# Reading the interface of a DUF1311 minibinder

The surface covered in this tutorial lies on a DUF1311 domain-containing protein from Pseudomonas. It runs across several helices, short stretches of strand and their connecting loops, mixing aromatic and aliphatic side chains with polar groups. The binder is a helical miniprotein of 69 residues.

Target sequence: MKMHFKLPLIALSMAACLSANADDSAIIGKECAASNSCVTQTLKDFYAKILPMKLTPAITLTDFNIQQDISVASVLLTQTREQLIETPAEARELSATLDQYAKQMTCGVSQGIEQYYLRTGGQIIWKYYFSDGEYFDSRAFSGCN

Starting binder: MDTEEERDERRIGVIARQYGIDPDDARIILRILEAEDAAEAAALFERYAKSPRLREIIRQLFGIFSRRR

The predicted pose of the binder on its target:
């Protein structure tokens, strides 16, 4: 069975209209960055407009659920545990790889929406699932340092 | 009113911002991610991924598959 998509994407520069003078910080703007409710709503709107989104051929970010100061990002793998892991070392490698993508998504953009969310007391928990829905692992972020 | 084109343009923007690359390179990455199979992905990589930076990013994104058969 083949899955073949082309999905349109609006450049992040559309979100920059909140601040005329900021480069990467123009995504959210100074007034919004100081407001927990504004940051939370902006983060919710941002993910709603791109998900689901493949991060690699084997990894899809399927959901970003925000409940006040805790957000849960759900990641779905394209294979089962048995297909990806034969040894404990392979499990550790897979977890470390997923953590790298989660960190890039959370912290990879200077003054990004996720960083402002974390600074206002938010937490983002990335949960990783195999293709059959079996839970694999998770990684929580309360900051980017 | 999100069309398929609009969602792809937003995804291209995310990729461009995440890796600090221009939108044309980010579009190449998105096309490779959306490739029907490994042969199409490899053909797109060989045809379009010219810069060392872009090749490194794509290699990282596909690294999980290279460990399994």
């Amino acid at each position: 069975m083949k899955m073949h998509f082309k999905l349109p994407l609006i450049a992040l520069s559309m979100a920059a209209c909140l601040s005329a003078n900021a480069d990467d910080s123009a995504i959210i703007g100074k007034e919004c960055a100081a407001s927990n409710s504004c940051v939370t709503q902006t983060l919710k709107d941002f993910y709603a407009k791109i998900l689901p989104m493949k991060l690699t051929p084997a990894i899809t970010l399927t959901d970003f659920n925000i409940q006040q100061d805790i957000s849960v990002a759900s990641v779905l793998l394209t294979q089962t545990r048995e297909q990806l892991i034969e040894t404990p070392a392979e499990a550790r490698e897979l977890s470390a790889t997923l953590d790298q993508y989660a960190k890039q998504m959370t912290c990879g953009v200077s003054q990004g929406i996720e960083q402002y969310y974390l600074r206002t007391g938010g937490q983002i928990i990335w949960k990783y699932y195999f293709s059959d829905g079996e839970y694999f692992d998770s990684r929580a972020f309360s900051g980017c340092n | 009113m999100d069309t398929e084109e609009e969602r792809d343009e937003r995804r291209i923007g995310v990729i461009a911002r995440q890796y600090g690359i221009d939108p044309d390179d980010a579009r190449i990455i998105l096309r490779i991610l959306e490739a029907e199979d490994a042969a199409e992905a490899a053909a797109l990589f060989e045809r379009y991924a010219k810069s060392p930076r872009l090749r490194e990013i794509i290699r990282q994104l596909f690294g999980i598959f290279s460990r399994r058969r």

All structures and outcomes here are computed by predicting complexes and comparing their interfaces, and none is measured. Each candidate is compared with its parent, the best design so far. Edited residues always belong to the binder, and the residues they contact belong to the target.

## 1. Gln18 to Lys

Gln18, in the binder's first helix, hydrogen-bonds to the backbone of target Gln104. How does a positively charged lysine fare here?

Prediction: The candidate ranks worse, and the parent stays. No reliable pose emerges, so the cause is uncertain, but the charge may lack a suitable partner.

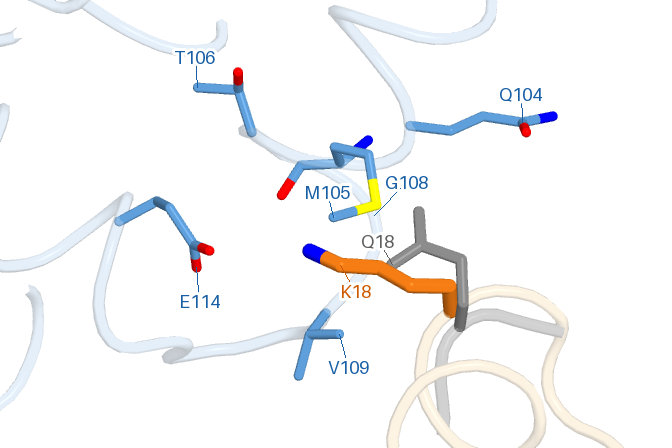
Gln18 to Lys near target Gln104 and Met105, with the old side chain gray, the new one orange and target residues blue. Only one of the repeated predictions is pictured each time, with dashes for its possible hydrogen bonds; only those that persist from model to model count as bonds in the text.

## 2. Gln18 to Met and Ile64 to Glu

Gln18 still has its backbone hydrogen bond, while Ile64, in the fourth helix, rests against target Thr97. What happens when the first becomes nonpolar and the second acidic?

Prediction: The pair is a large predicted gain and becomes the parent. The pose shifts, and Met18 settles against Leu55, Tyr101 and Met105, while Glu64 only grazes Lys6 and Pro8. Methionine plausibly suits this hydrophobic patch, but neither edit is tested alone, so neither can take the credit.

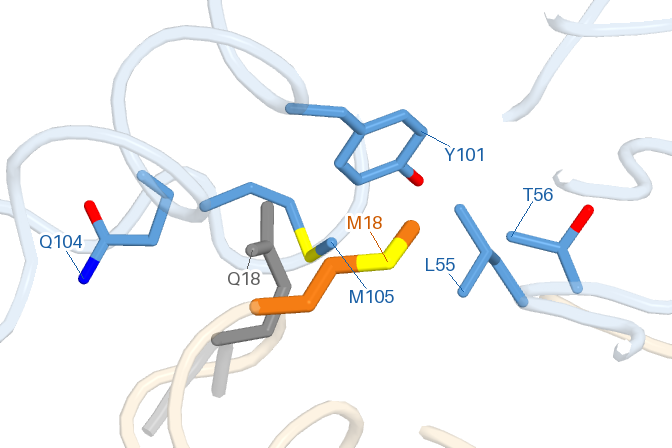
Gln18 to Met beside target Leu55, Tyr101 and Met105.

## 3. Leu33 to Ala

Leu33, in the second helix, lies along target Lys54, Leu55, Thr56 and Pro57. Can alanine do the same job?

Prediction: The candidate underperforms badly in silico and is dropped. It has no dependable pose, probably because a methyl group cannot cover the stretch that leucine spans.

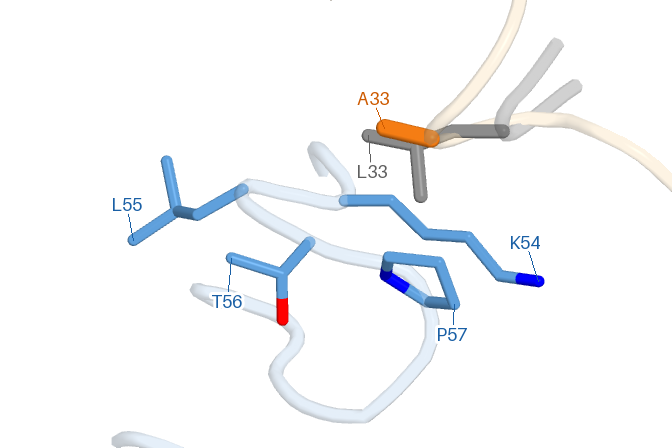
Leu33 to Ala beside target Lys54 through Pro57.

## 4. Arg17 to Lys

Arg17, in the first helix, forms a salt bridge with target Glu114, leans on Met105 and Val109, and hydrogen-bonds through its backbone to Gln104. Does the form of the positive charge matter?

Prediction: Lysine is predicted to bind better and is carried forward. In a shifted pose it keeps those contacts, adding a salt bridge to Asp24 and hydrogen bonds to Tyr47 and the Met105 backbone. Its compact amine may fit among these partners more easily than arginine's broad, flat tip.

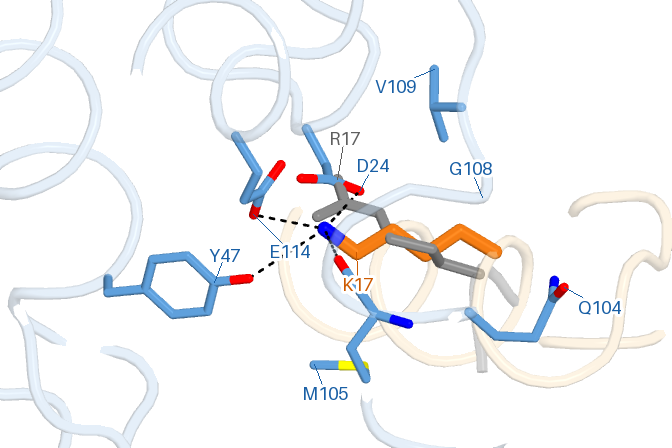
Arg17 to Lys among target Asp24, Tyr47, Met105 and Glu114.

## 5. Arg11 to Ile

Arg11, also in the first helix, hydrogen-bonds to the backbones of target Ile50 and Pro52 and presses against Ile50 and Met53. Would a purely hydrophobic side chain serve?

Prediction: Isoleucine is computed to be strongly unfavorable and is discarded. The binder's placement becomes uncertain. Isoleucine's side chain cannot donate hydrogen bonds, which likely leaves the target's backbone carbonyls without their partner.

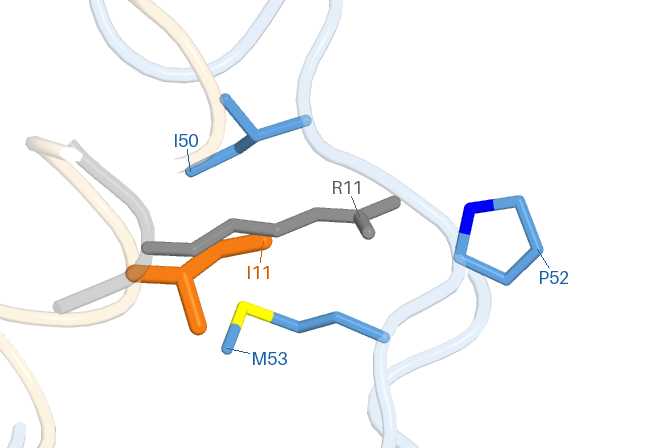
Arg11 to Ile near target Ile50, Pro52 and Met53.

## 6. Ile15 to Leu

Ile15, one turn further along, touches target Met53. What follows from moving its branch point by one carbon?

Prediction: This candidate ranks far worse, leaving the parent in place. There is no trustworthy pose, and the contacts do not explain so large a response to so small an edit.

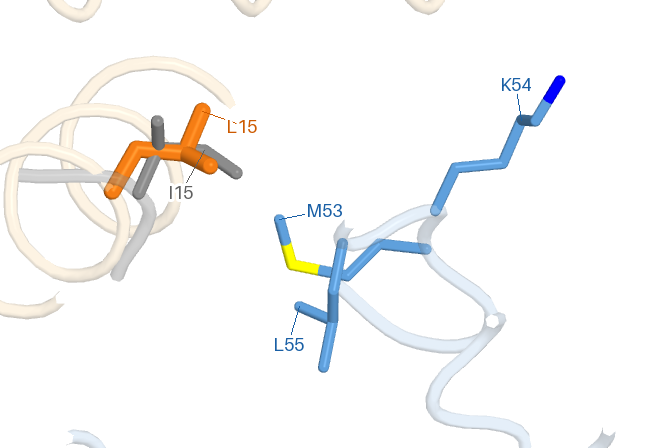
Ile15 to Leu beside target Met53, Lys54 and Leu55.

## 7. Val14 to Phe

Val14, in the first helix, sits against target Phe46, Met53 and Met105. How does this hydrophobic patch respond to an aromatic ring?

Prediction: The edit is a predicted loss and is not kept. Phe14 also reaches target Tyr47, Ile50, Leu55 and Leu61, but the pose shifts. Binder Arg10 and Lys17 each lose a hydrogen bond, and Arg10 approaches the like-charged target Lys49. These disturbances may offset the extra packing.

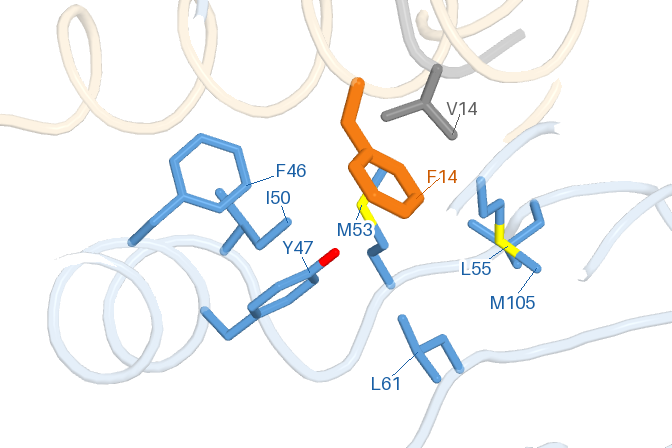
Val14 to Phe among target Phe46, Tyr47, Met53 and Met105.

## 8. Val14 to Phe and Arg68 to Leu

Val14 has the same three neighbors, while Arg68, in the binder's tail, has no lasting contact in this parent. What does the ring do alongside a leucine there?

Prediction: The combination is predicted to bind much worse and is set aside. Phe14 again packs broadly in a shifted pose, and Leu68 meets Gln79. The loss exceeds that of Phe14 alone, suggesting that Leu68 adds a cost in this setting, though the contacts do not show why.

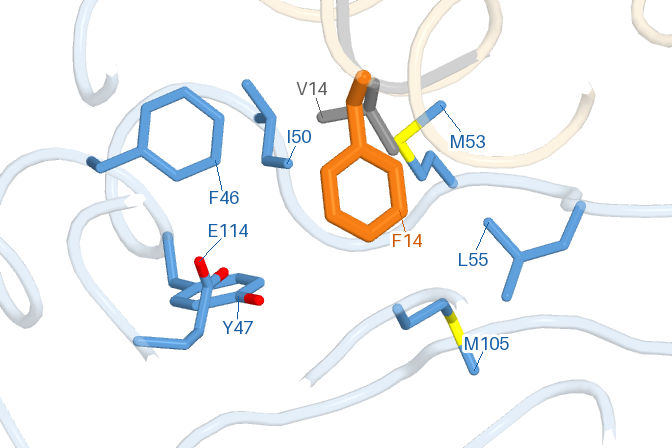
Val14 to Phe near target Phe46, Ile50, Met53 and Met105.

## 9. Leu61 to Ile

Binder Leu61, in the fourth helix, contacts target Thr56 and Pro57. Does this site distinguish leucine from its isomer?

Prediction: The two rank about equally, so the parent stays. The pose shifts and Ile61 touches only Pro57, suggesting that the Thr56 contact contributes little.

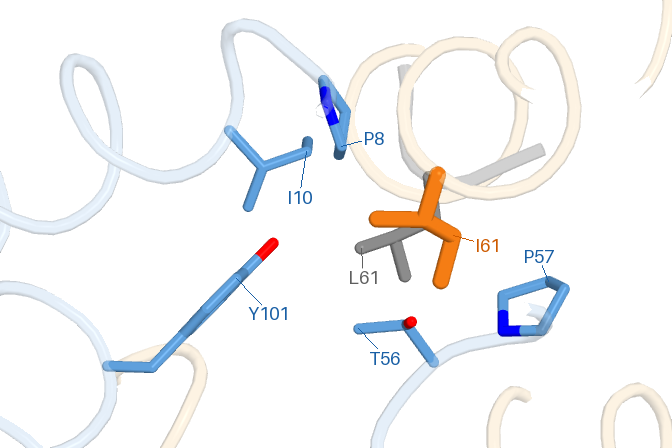
Leu61 to Ile near target Thr56, Pro57 and Tyr101.

## 10. Pro23 to Phe

Pro23, in the second helix, has no regular partner on the target. What difference does phenylalanine make?

Prediction: The edit is essentially neutral in silico and is not adopted. Although the pose shifts, Phe23 finds no partner either, presumably because it lies outside the interface.

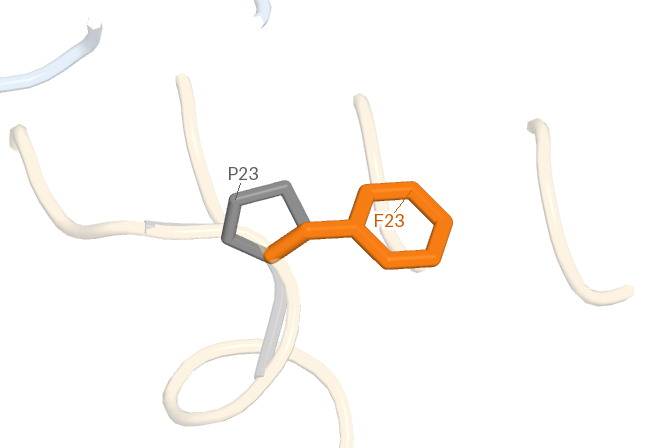
Pro23 to Phe, with no target residue close enough to draw.

## 11. Val14 to Asp

Val14 remains against target Phe46, Met53 and Met105. How does a small acidic residue compare?

Prediction: Aspartate brings a large predicted loss and is rejected. No convincing pose remains. Burying a carboxylate among nonpolar side chains would strip away its water with little compensation, which is the likely cost.

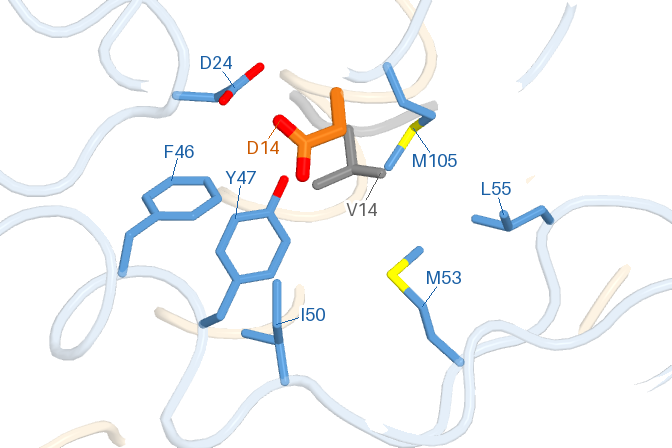
Val14 to Asp near target Phe46, Met53 and Met105.

## 12. Asp24 to Phe

The binder's own Asp24, in the second helix, makes no consistent contact with the target. What comes of trading its charge for a ring?

Prediction: The ranking hardly changes, and the parent is retained. The pose moves, but Phe24 stays clear of the target, so its chemistry probably matters little to the interface.

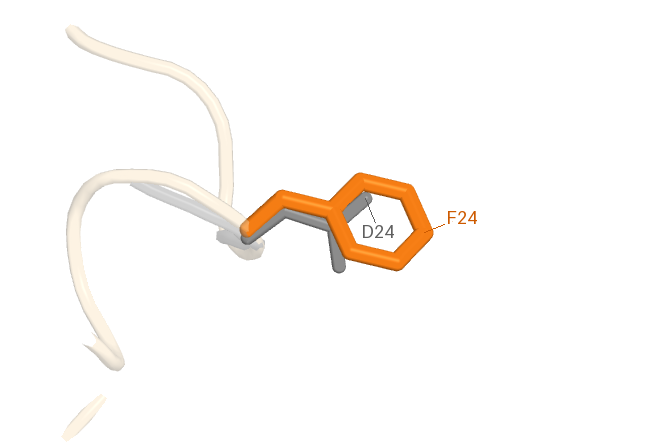
Binder Asp24 to Phe, with no target residue within drawing range.

## 13. Leu61 to Lys

Binder Leu61 still lies against target Thr56 and Pro57. How does a long, charged side chain perform here?

Prediction: Lysine outperforms leucine in silico, making this candidate the parent. Lys61 packs against Tyr101 instead. Its carbon chain may lie along the ring while its amine stays in water, an arrangement that would suit a partly exposed site.

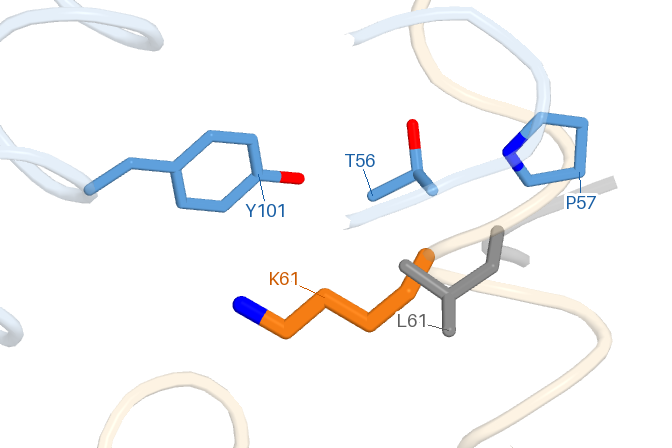
Leu61 to Lys beside target Thr56, Pro57 and Tyr101.

## 14. Phe65 to Met

Phe65, in the fourth helix, nestles among target Ala58, Ile59, Leu94, Thr97, Leu98 and Tyr101. Can a flexible hydrophobic residue replace the ring?

Prediction: Methionine ranks far worse and is not kept. The binder adopts a different pose, with Met65 merely brushing Val109. The pocket probably depends on the bulk and rigidity of the ring.

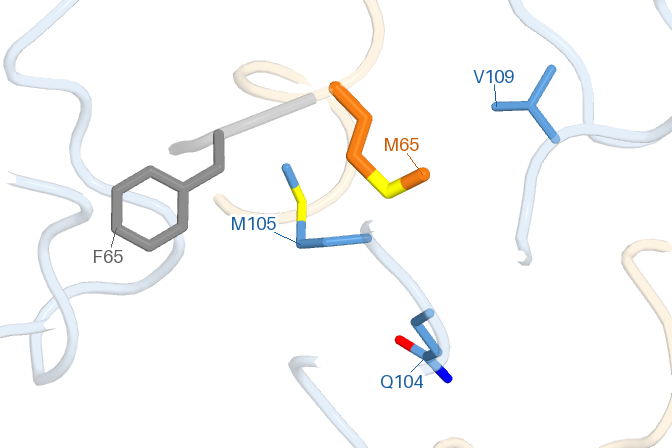
Phe65 to Met with target Gln104, Met105 and Val109.

## 15. Val14 to Phe

The parent now carries Lys61, and Val14 still meets target Phe46, Met53 and Met105. How does phenylalanine fare in this background?

Prediction: This time it ranks about level with the parent, which stays. Phe14 packs broadly and the pose holds, but binder Arg10 again loses its hydrogen bond to the Asp45 backbone and nears Lys49. The ring seems to fit without offering a net benefit.

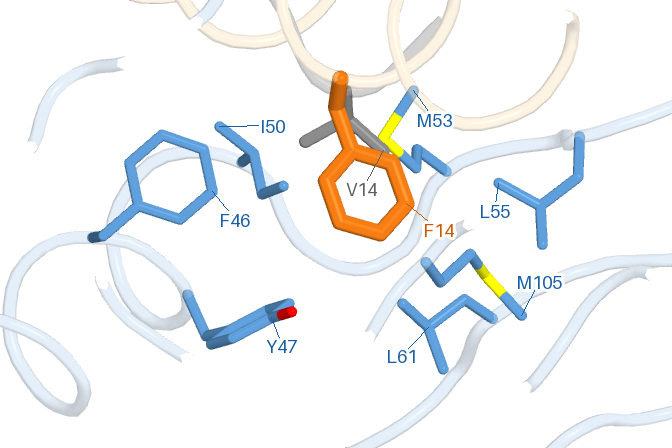
Val14 to Phe among target Phe46, Ile50, Leu55 and Met105.

## 16. Met18 to Pro and Ser66 to Thr

Met18 rests on target Leu55, Tyr101 and Met105, whereas Ser66, in the fourth helix, has no stable contact. What do proline and threonine do together?

Prediction: The pair is computed to be highly unfavorable and is dropped. The binder docks differently, with Pro18 against Thr42, Phe46 and Ile113, and Thr66 still unengaged. Proline is the likelier cause, since it disrupts helices and lacks methionine's reach, but the edits are not separated.

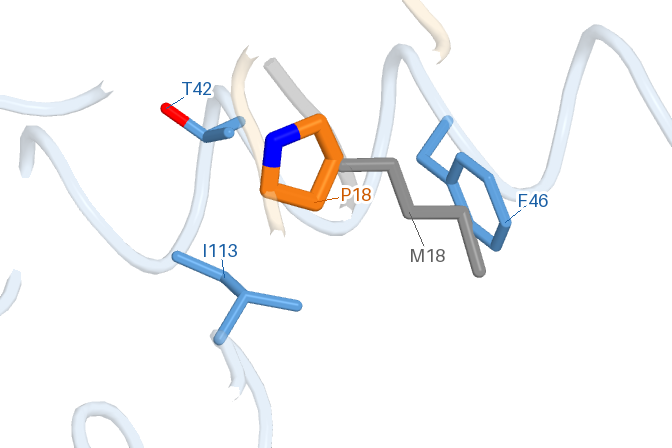
Met18 to Pro near target Thr42, Phe46 and Ile113.

## 17. Lys61 to Met

Lys61 lies against target Tyr101. What happens with an uncharged chain of similar length?

Prediction: Methionine is predicted to bind far worse, so lysine stays. Met61 touches Thr56 and Tyr101, but the pose shifts and binder Phe65 loses contact with Leu98. Since leucine and isoleucine are also uncharged, charge alone seems an incomplete explanation, and disturbance of the Phe65 pocket may contribute.

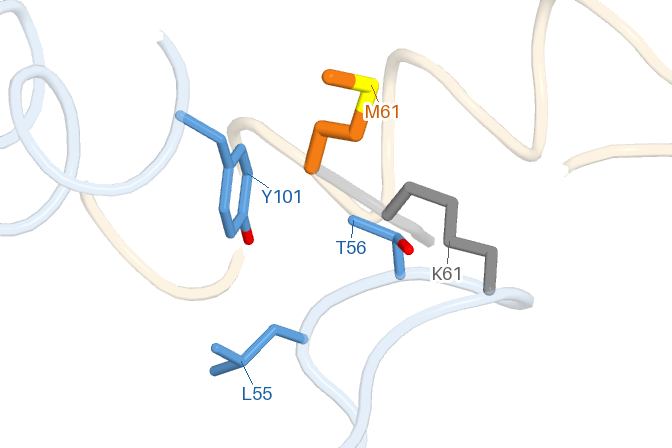
Lys61 to Met beside target Leu55, Thr56 and Tyr101.

## 18. Ile15 to Leu

In the current parent, Ile15 contacts both target Met53 and Leu55. How does leucine compare here?

Prediction: There is no clear change in rank, and isoleucine is kept. Leu15 preserves both contacts, although binder Val14 loses touch with Met105. The contrast with candidate 6 suggests that tolerance depends on the rest of the binder, since the parents differ only at position 61.

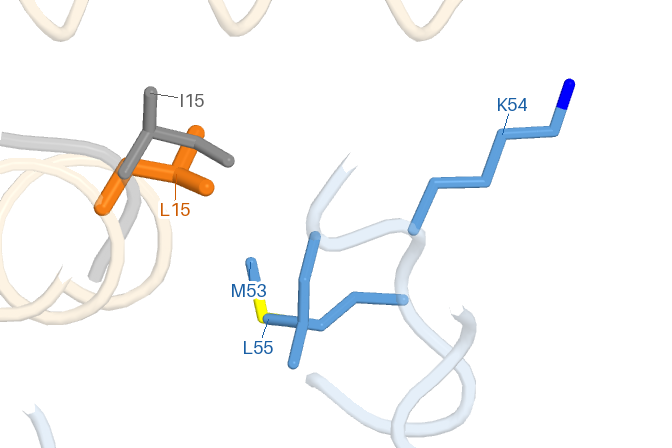
Ile15 to Leu next to target Met53 and Leu55.

## 19. Thr3 to Glu

Thr3, at the start of the first helix, has no persistent target contact. What does a negative charge do here?

Prediction: The candidate performs much like its parent in silico and is not adopted. Glu3 forms a salt bridge with target Lys49, and binder Arg69 forms another with target Glu86. Such peripheral pairs probably add little because water competes for both charges.

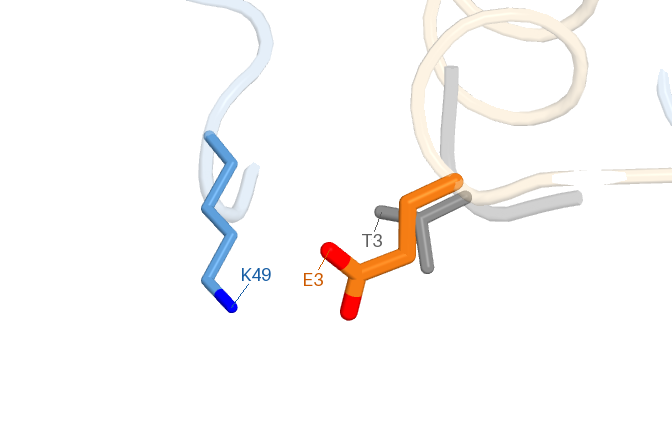
Thr3 to Glu near target Lys49.

## The resulting design

The best design is candidate 13, which carries Arg17 to Lys, Gln18 to Met, Leu61 to Lys and Ile64 to Glu. It ranks far better than the start, and its predicted interface is confident. In this model, binder Glu64 hydrogen-bonds to target Tyr101, while Lys17 keeps its Glu114 salt bridge but no longer engages Asp24 or Tyr47.

Final binder: MDTEEERDERRIGVIAKMYGIDPDDARIILRILEAEDAAEAAALFERYAKSPRLREIIRQKFGEFSRRR

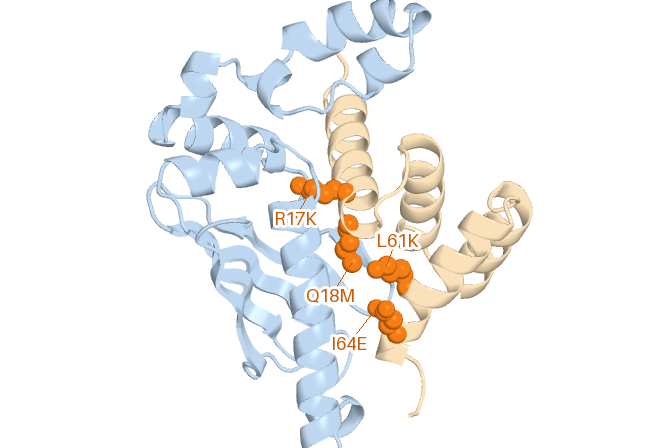
The final complex, with the target pale blue, the binder pale orange and side chains that differ from the start as orange spheres.

## What this target wants

The predictions favor a hydrophobic center on the binder's first helix: valine at 14 against target Phe46, Met53 and Met105, with isoleucine at 15 and methionine at 18 extending the packing to Leu55. Methionine's advantage is seen only together with Glu64. Leu33 covers target Lys54 through Pro57, and aromatic Phe65 fills the pocket lined by Ile59, Leu94, Leu98 and Tyr101.

Around these positions, the predictions favor long, basic side chains on the binder: Arg11 for the backbone of target Ile50 and Pro52, Lys17 for Glu114, and Lys61 against Tyr101.

They disfavor acid at binder position 14, lysine at 18, isoleucine at 11, alanine at 33, methionine at 61 or 65, and probably proline at 18. Phenylalanine at 14 and leucine at 15 are neutral at best, and the edits tried at 3, 23 and 24 bring no predicted benefit.